The starting design is an antibody Fv, a paired heavy and light variable domain, set against a peptidoglycan binding-like domain-containing protein from Streptomyces. Every structure here is generated by a model, and every effect on binding is predicted by scoring those structures rather than measured.

Target: MLRLGDDDPEVLELQLRLNQLGFYYGDFDQNFDDQVEEAVIAFQKKRDIPEEKEKRGVYGFVTRTQLESETKEP

Starting design: VH: DVKLQESGGGLVQPGGSLKLSCAASGFTFSDYAMSWVRQTPEKRLEWVAYIDDDGSIIYYPDTVKGRFTISRDNAKNTLYLQMNSLKEDTAMYYCARHDTEDYDNLGLDVWGAGTTVTVSS VL: DIQMTQSPSSLSASLGGKVTITCKASQDIFGFLAWYQHKPGKGPRLLIHYASTLQPGIPSRFSGSGSGRDYSFSISNLEPEDIATYYCLQLLLPLTFGGGTKLEIK

Binder residues carry H: or L: for the heavy or light chain, numbered sequentially along each, and target residues have no prefix. In CDR-H2, H:Asp52 and H:Asp54 form salt bridges with Lys46, H:Ser56 hydrogen bonds to it, H:Ile57 rests on Gly22 and Phe23, and H:Tyr59 meets Tyr25. CDR-H3 lays H:Tyr103 along Ser69 to Thr71, pairs H:Asp104 with Lys72 and sets H:Leu106 against Gln20.

On the light chain, L:Phe30 covers Leu12 and Leu16, L:Phe32 touches Gln20 and Pro74, and L:Tyr50 leans on Lys72. L:Leu92 meets Leu16 and Phe28, while L:Leu93 sits against Tyr25 and makes a backbone hydrogen bond to Asn19. Each round makes one or more swaps in the baseline, the best design so far.

What happens when round 1 changes H:tyrosine 50 to asparagine?

Result: The variant is superior by the score and becomes the baseline. The CDR-H2 tyrosine only grazes Gln20, Leu21, Gly22 and Tyr25, and asparagine makes no lasting contact. However, L:Leu93 now packs against Asn19 and L:Pro94 against Tyr25, so removing the ring may let neighbouring CDR-L3 settle closer.

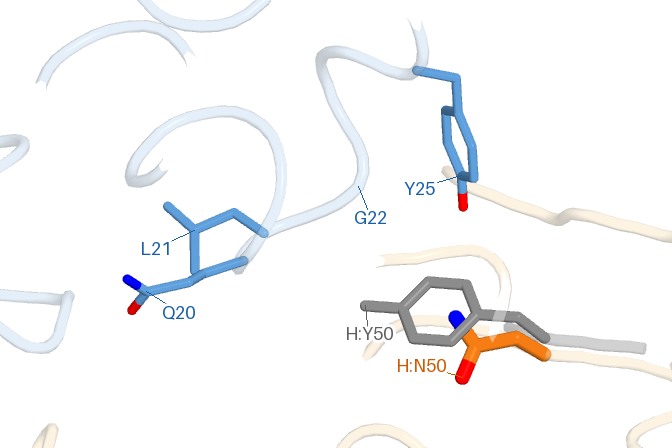
H:Tyrosine 50 to asparagine near Gln20, Leu21, Gly22 and Tyr25, with the old side chain gray, the new one orange and target residues blue. Dashes in these pictures mark polar contacts in a single prediction; the discussion ignores those that don't recur across predictions.

How does L:phenylalanine 30 to tyrosine fare in round 2?

Result: The score is essentially level, and the baseline stays. Either ring in this CDR-L1 position covers Leu12 and Leu16, a hydrophobic patch on a target helix. The added hydroxyl finds no evident partner.

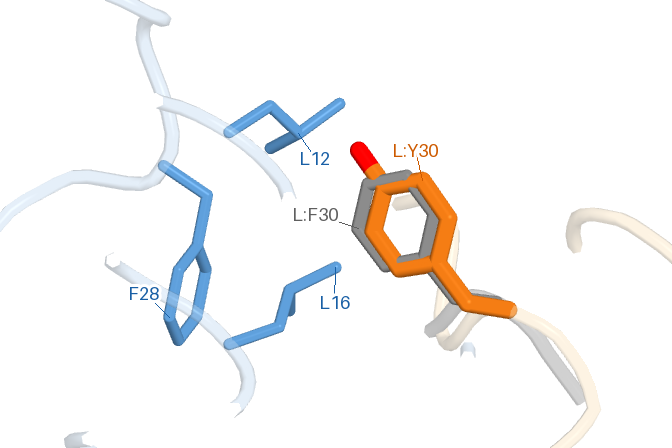
L:Phenylalanine 30 to tyrosine beside Leu12, Leu16 and Phe28.

What comes of round 3, with H:serine 56 to asparagine, L:phenylalanine 30 to proline and L:tyrosine 50 to arginine?

Result: The trio is far inferior by the score and is dropped. The old residues engage Lys46, the leucine patch and Lys72 respectively, but the variant cannot be placed reliably, so its contacts are unknown. Proline offers less hydrophobic cover and arginine could repel Lys72, though no single swap can be blamed.

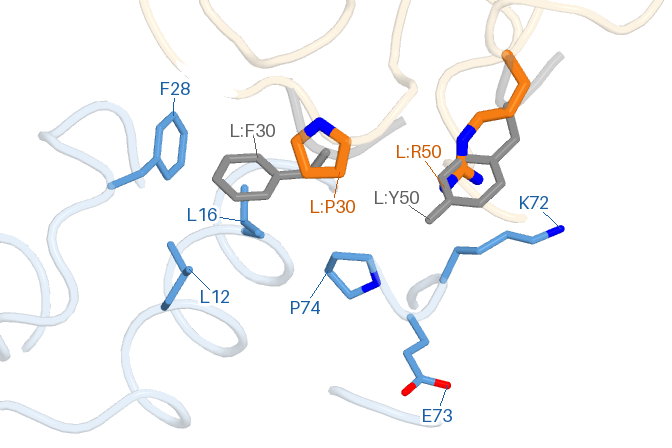
L:Tyrosine 50 to arginine and L:phenylalanine 30 to proline, with Leu12, Leu16, Phe28 and Lys72 to Pro74.

In round 4, what does H:tyrosine 103 to lysine do?

Result: It is predicted to stabilize the complex and joins the baseline. Lysine lies against Glu70 and Thr71 as tyrosine does, and H:Leu106 regains its starting contact with Gln20. A positive charge plausibly suits this spot, where a helix carrying Glu68 and Glu70 ends and exposes backbone carbonyls.

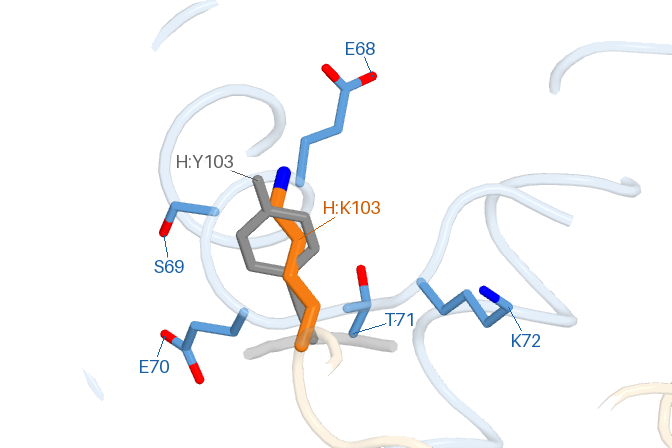
H:Tyrosine 103 to lysine alongside Glu68 to Lys72.

What about H:isoleucine 57 to tryptophan in round 5?

Result: The swap is predicted to destabilize the complex greatly, so isoleucine stays. Tryptophan keeps Phe23 but trades Gly22 for Ala42. H:Asp53 gains a salt bridge to Lys46, while H:Leu106 leaves Gln20 and L:Pro94 leaves Tyr25. The bulky ring seems to shift the whole binder.

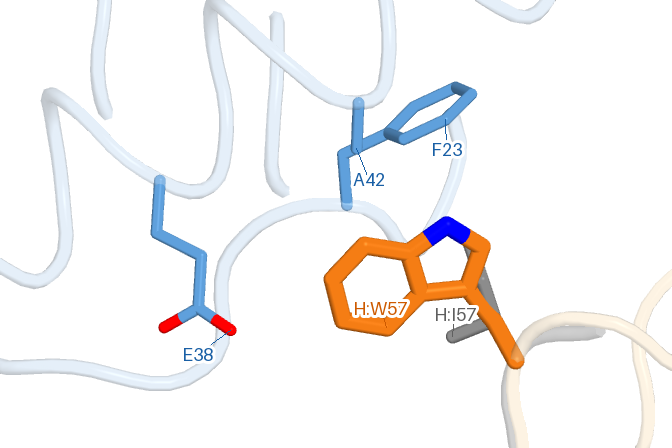
H:Isoleucine 57 to tryptophan near Phe23, Glu38 and Ala42, with the old binder laid onto the new pose.

Where does round 6 lead, with H:aspartate 52 to phenylalanine, L:phenylalanine 30 to methionine and L:tyrosine 50 to histidine?

Result: By the score this design is far inferior, and it is set aside. The aspartate only brushes Lys46 in this baseline, and its replacement lies on Leu21 and Gly22. Methionine holds Leu16 but exchanges Leu12 for Pro74, histidine stays on Lys72, and L:Pro94 loses Tyr25. The lost charge and the thinner cover on the leucines are both possible causes.

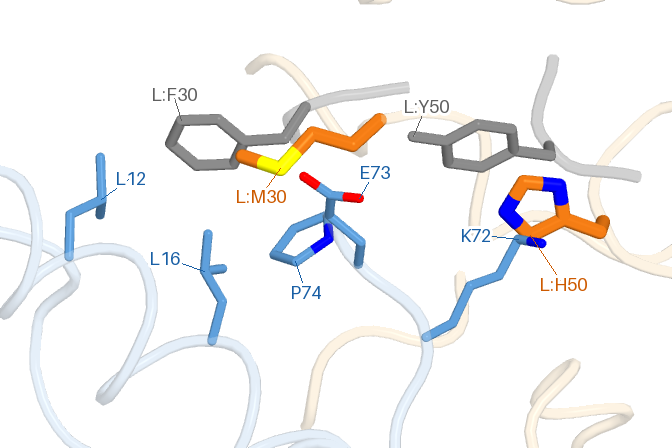
L:Phenylalanine 30 to methionine and L:tyrosine 50 to histidine, with Leu12, Leu16 and Lys72 to Pro74.

What follows from L:leucine 93 to valine in round 7?

Result: A large destabilization is predicted, and leucine remains. Valine keeps the backbone hydrogen bond and the Tyr25 contact but no longer packs against Asn19. H:Lys103 picks up Ser69, yet H:Leu106 loses Gln20 and L:Pro94 loses Tyr25. The shorter, beta-branched side chain probably fits this CDR-L3 site poorly.

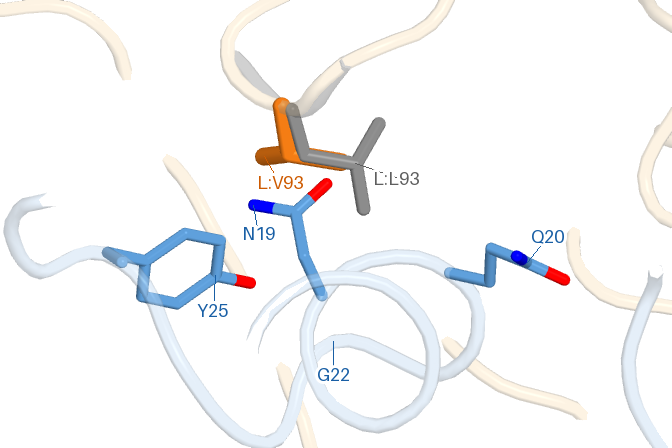
L:Leucine 93 to valine among Asn19, Gln20, Gly22 and Tyr25.

How does round 8 go, combining H:aspartate 31 to serine, L:phenylalanine 30 to tyrosine and L:alanine 51 to threonine?

Result: The combination is superior by the score, and all three swaps carry forward. L:Tyr30 covers the same leucines, while H:31 in CDR-H1 and L:51 in CDR-L2 have no stable target contact before or after. Elsewhere, H:Lys103 gains a hydrogen bond to the Thr71 backbone. The tyrosine alone was neutral in round 2, so the benefit may be indirect, and no one swap can claim it.

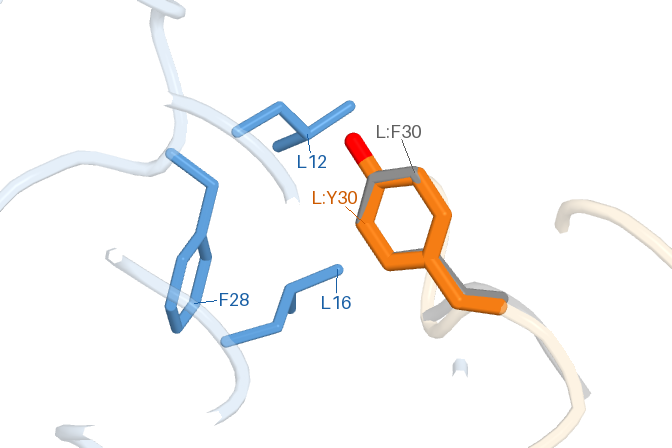
L:Phenylalanine 30 to tyrosine next to Leu12, Leu16 and Phe28.

What is the effect of H:glutamate 101 to leucine in round 9?

Result: Predicted stability is about unchanged, so the baseline stands. Neither side chain at this CDR-H3 position keeps hold of the target, which probably explains why losing the charge matters so little.

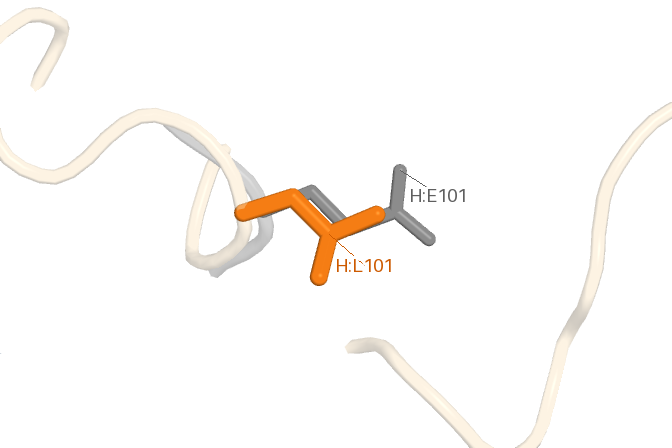
H:Glutamate 101 to leucine, with no target residue near enough to draw.

What does round 10 bring, with H:aspartate 52 to tryptophan, L:tyrosine 30 to tryptophan and L:leucine 93 to valine?

Result: The set is predicted to destabilize the complex severely and is discarded. H:Trp52 gives up the Lys46 salt bridge to rest on Leu21 and Gly22, while L:Trp30 adds Phe28 to the leucines. Valine again loses its packing on Asn19, and L:Pro94 comes off Tyr25. Valine alone was costly in round 7, so neither tryptophan can be judged here.

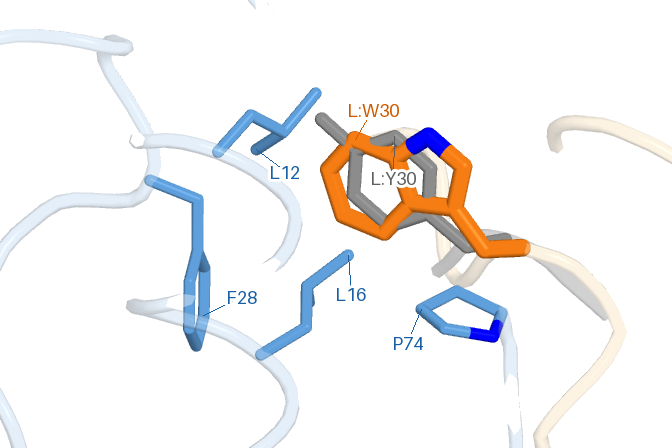
L:Tyrosine 30 to tryptophan with Leu12, Leu16, Phe28 and Pro74.

How does the complex respond to L:phenylalanine 32 to leucine in round 11?

Result: The variant is far inferior by the score and is not kept. The CDR-L1 ring now lies against Lys72 and Pro74, and leucine holds neither. H:Lys103 also loses its bond to Thr71, and H:Leu106 slips from Gln20. Hydrophobicity alone appears insufficient without the ring's reach and flat face.

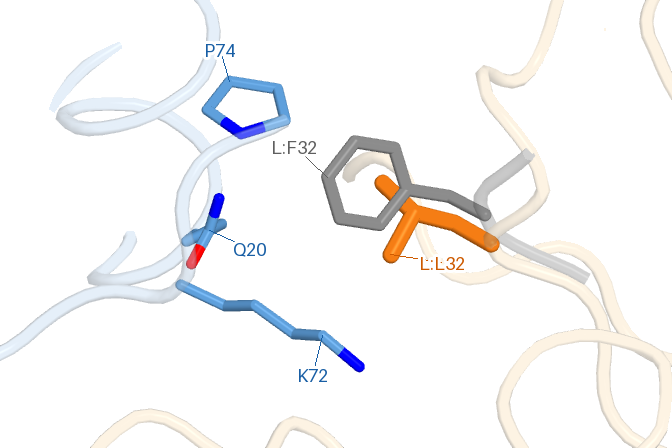
L:Phenylalanine 32 to leucine near Gln20, Lys72 and Pro74.

And L:phenylalanine 32 to threonine in round 12?

Result: This too is predicted to destabilize the complex sharply, so phenylalanine stays. Small, polar threonine loses Lys72 and Pro74, and the same heavy-chain contacts disappear. The repeated pattern suggests that the ring also helps hold CDR-H3 against the target.

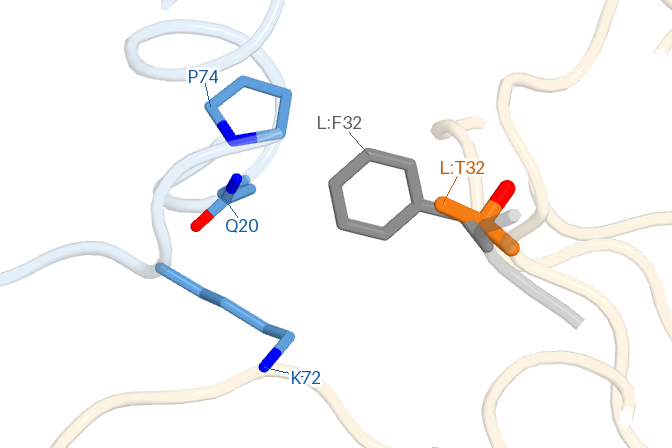
L:Phenylalanine 32 to threonine near Gln20, Lys72 and Pro74.

What does H:aspartate 54 to serine do in round 13?

Result: The two designs are roughly tied by the score, and aspartate is retained. A hydrogen bond to Lys46 replaces the salt bridge. With H:Asp52 still supplying a negative charge, a neutral polar partner seems enough here.

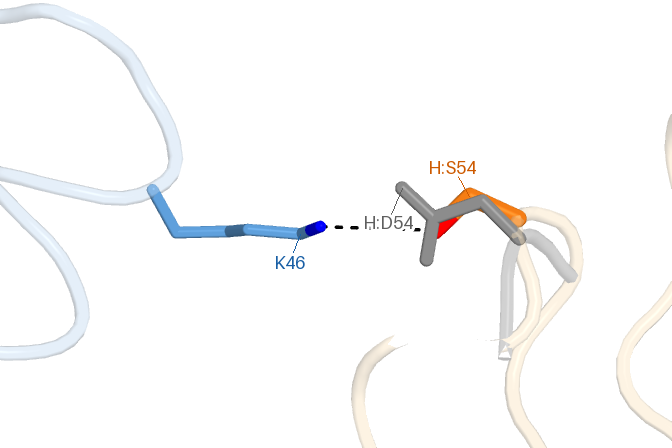
H:Aspartate 54 to serine beside Lys46.

In round 14, how does L:leucine 93 to isoleucine compare?

Result: Isoleucine is inferior by the score and is passed over. It preserves the backbone bond and the packing on Asn19 and Tyr25, and H:Ile57 gains Gly22, but L:Pro94 loses Tyr25. Like valine, isoleucine branches close to the backbone, which may disturb the loop even when leucine's size is matched.

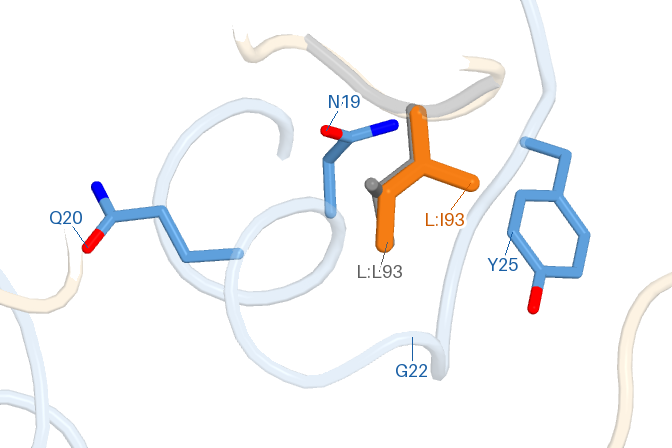
L:Leucine 93 to isoleucine among Asn19, Gln20, Gly22 and Tyr25.

What happens in round 15, with H:lysine 103 to tyrosine, L:phenylalanine 32 to tryptophan and L:leucine 93 to phenylalanine?

Result: A major destabilization is predicted, and the baseline holds. Tyrosine still touches Glu70 and Thr71 but loses Ser69 and lysine's hydrogen bonds to the Glu68 and Thr71 backbones. Tryptophan keeps Pro74 while trading Lys72 for Gln20, and L:Phe93 keeps its backbone bond but stops packing on Asn19. H:Leu106, L:Tyr30 and L:Pro94 also lose contacts. Undoing round 4 probably contributes, but the swaps cannot be separated.

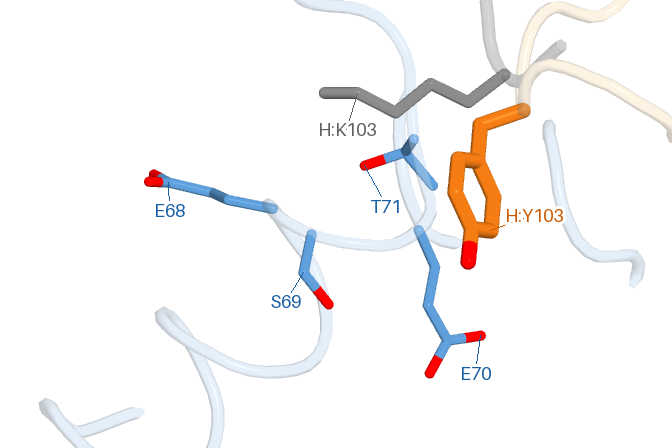
H:Lysine 103 to tyrosine alongside Glu68 to Thr71.

How does round 16 turn out, with H:asparagine 50 to tyrosine, H:threonine 100 to isoleucine and H:glutamate 101 to leucine?

Result: The score hardly moves, and none of the swaps is adopted. Unlike asparagine, the restored tyrosine rests on Gly22, which H:Ile57 now touches too and whose backbone hydrogen bonds to H:Tyr59. Positions H:100 and H:101 still make no lasting contact, and H:Lys103 loses its Thr71 bond. Gains and losses may cancel, so asparagine's advantage in round 1 appears to depend on context.

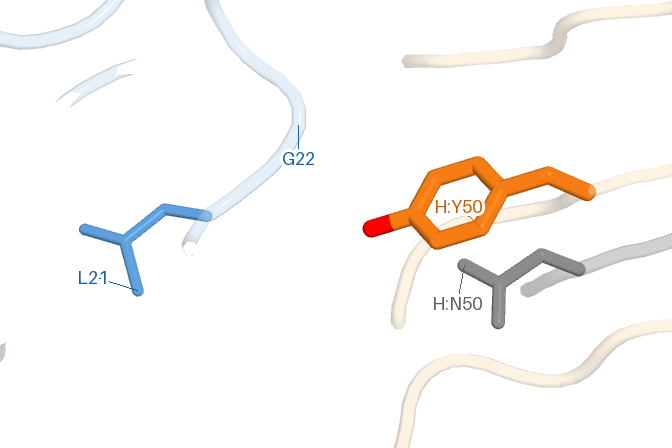
H:Asparagine 50 to tyrosine near Leu21 and Gly22.

The best design overall comes from round 8 and carries the swaps to H:Asn50, H:Lys103, H:Ser31, L:Tyr30 and L:Thr51. It is far superior to the start by the score, and its interface is predicted with confidence.

Final design: VH: DVKLQESGGGLVQPGGSLKLSCAASGFTFSSYAMSWVRQTPEKRLEWVANIDDDGSIIYYPDTVKGRFTISRDNAKNTLYLQMNSLKEDTAMYYCARHDTEDKDNLGLDVWGAGTTVTVSS VL: DIQMTQSPSSLSASLGGKVTITCKASQDIYGFLAWYQHKPGKGPRLLIHYTSTLQPGIPSRFSGSGSGRDYSFSISNLEPEDIATYYCLQLLLPLTFGGGTKLEIK

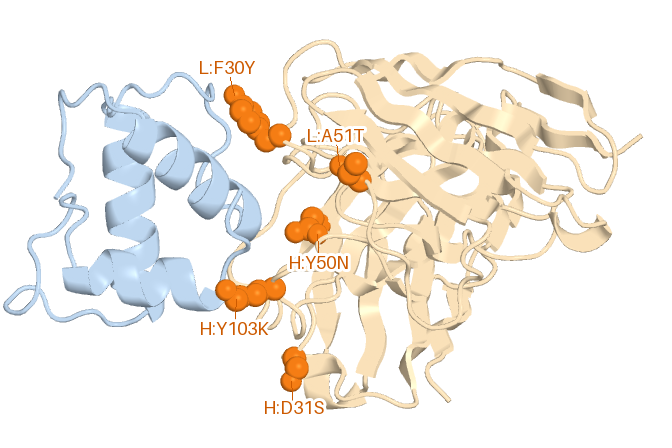
The whole final complex, with the target pale blue, the binder pale orange and side chains that differ from the start as orange spheres.

For this target, the predictions favor phenylalanine at L:32 against Lys72 and Pro74, leucine at L:93 against Asn19 and Tyr25 with L:Pro94 alongside, and lysine at H:103 reaching the backbone of Glu68 and Thr71. Phenylalanine or tyrosine at L:30 suits Leu12 and Leu16, and a compact hydrophobe at H:57 suits Phe23. Lys46 is met by acidic and polar groups at H:52, H:54 and H:56, with serine tolerated at H:54. H:Tyr59, H:Leu106, L:Tyr50 and L:Leu92 complete the modelled interface.

The predictions argue against shrinking L:32, beta-branching at L:93 and tryptophan at H:57. Aromatics at H:52 also look risky, though they appear only alongside other swaps. Even a conservative swap deserves a check of the whole interface, since the costly ones often loosen contacts in other loops.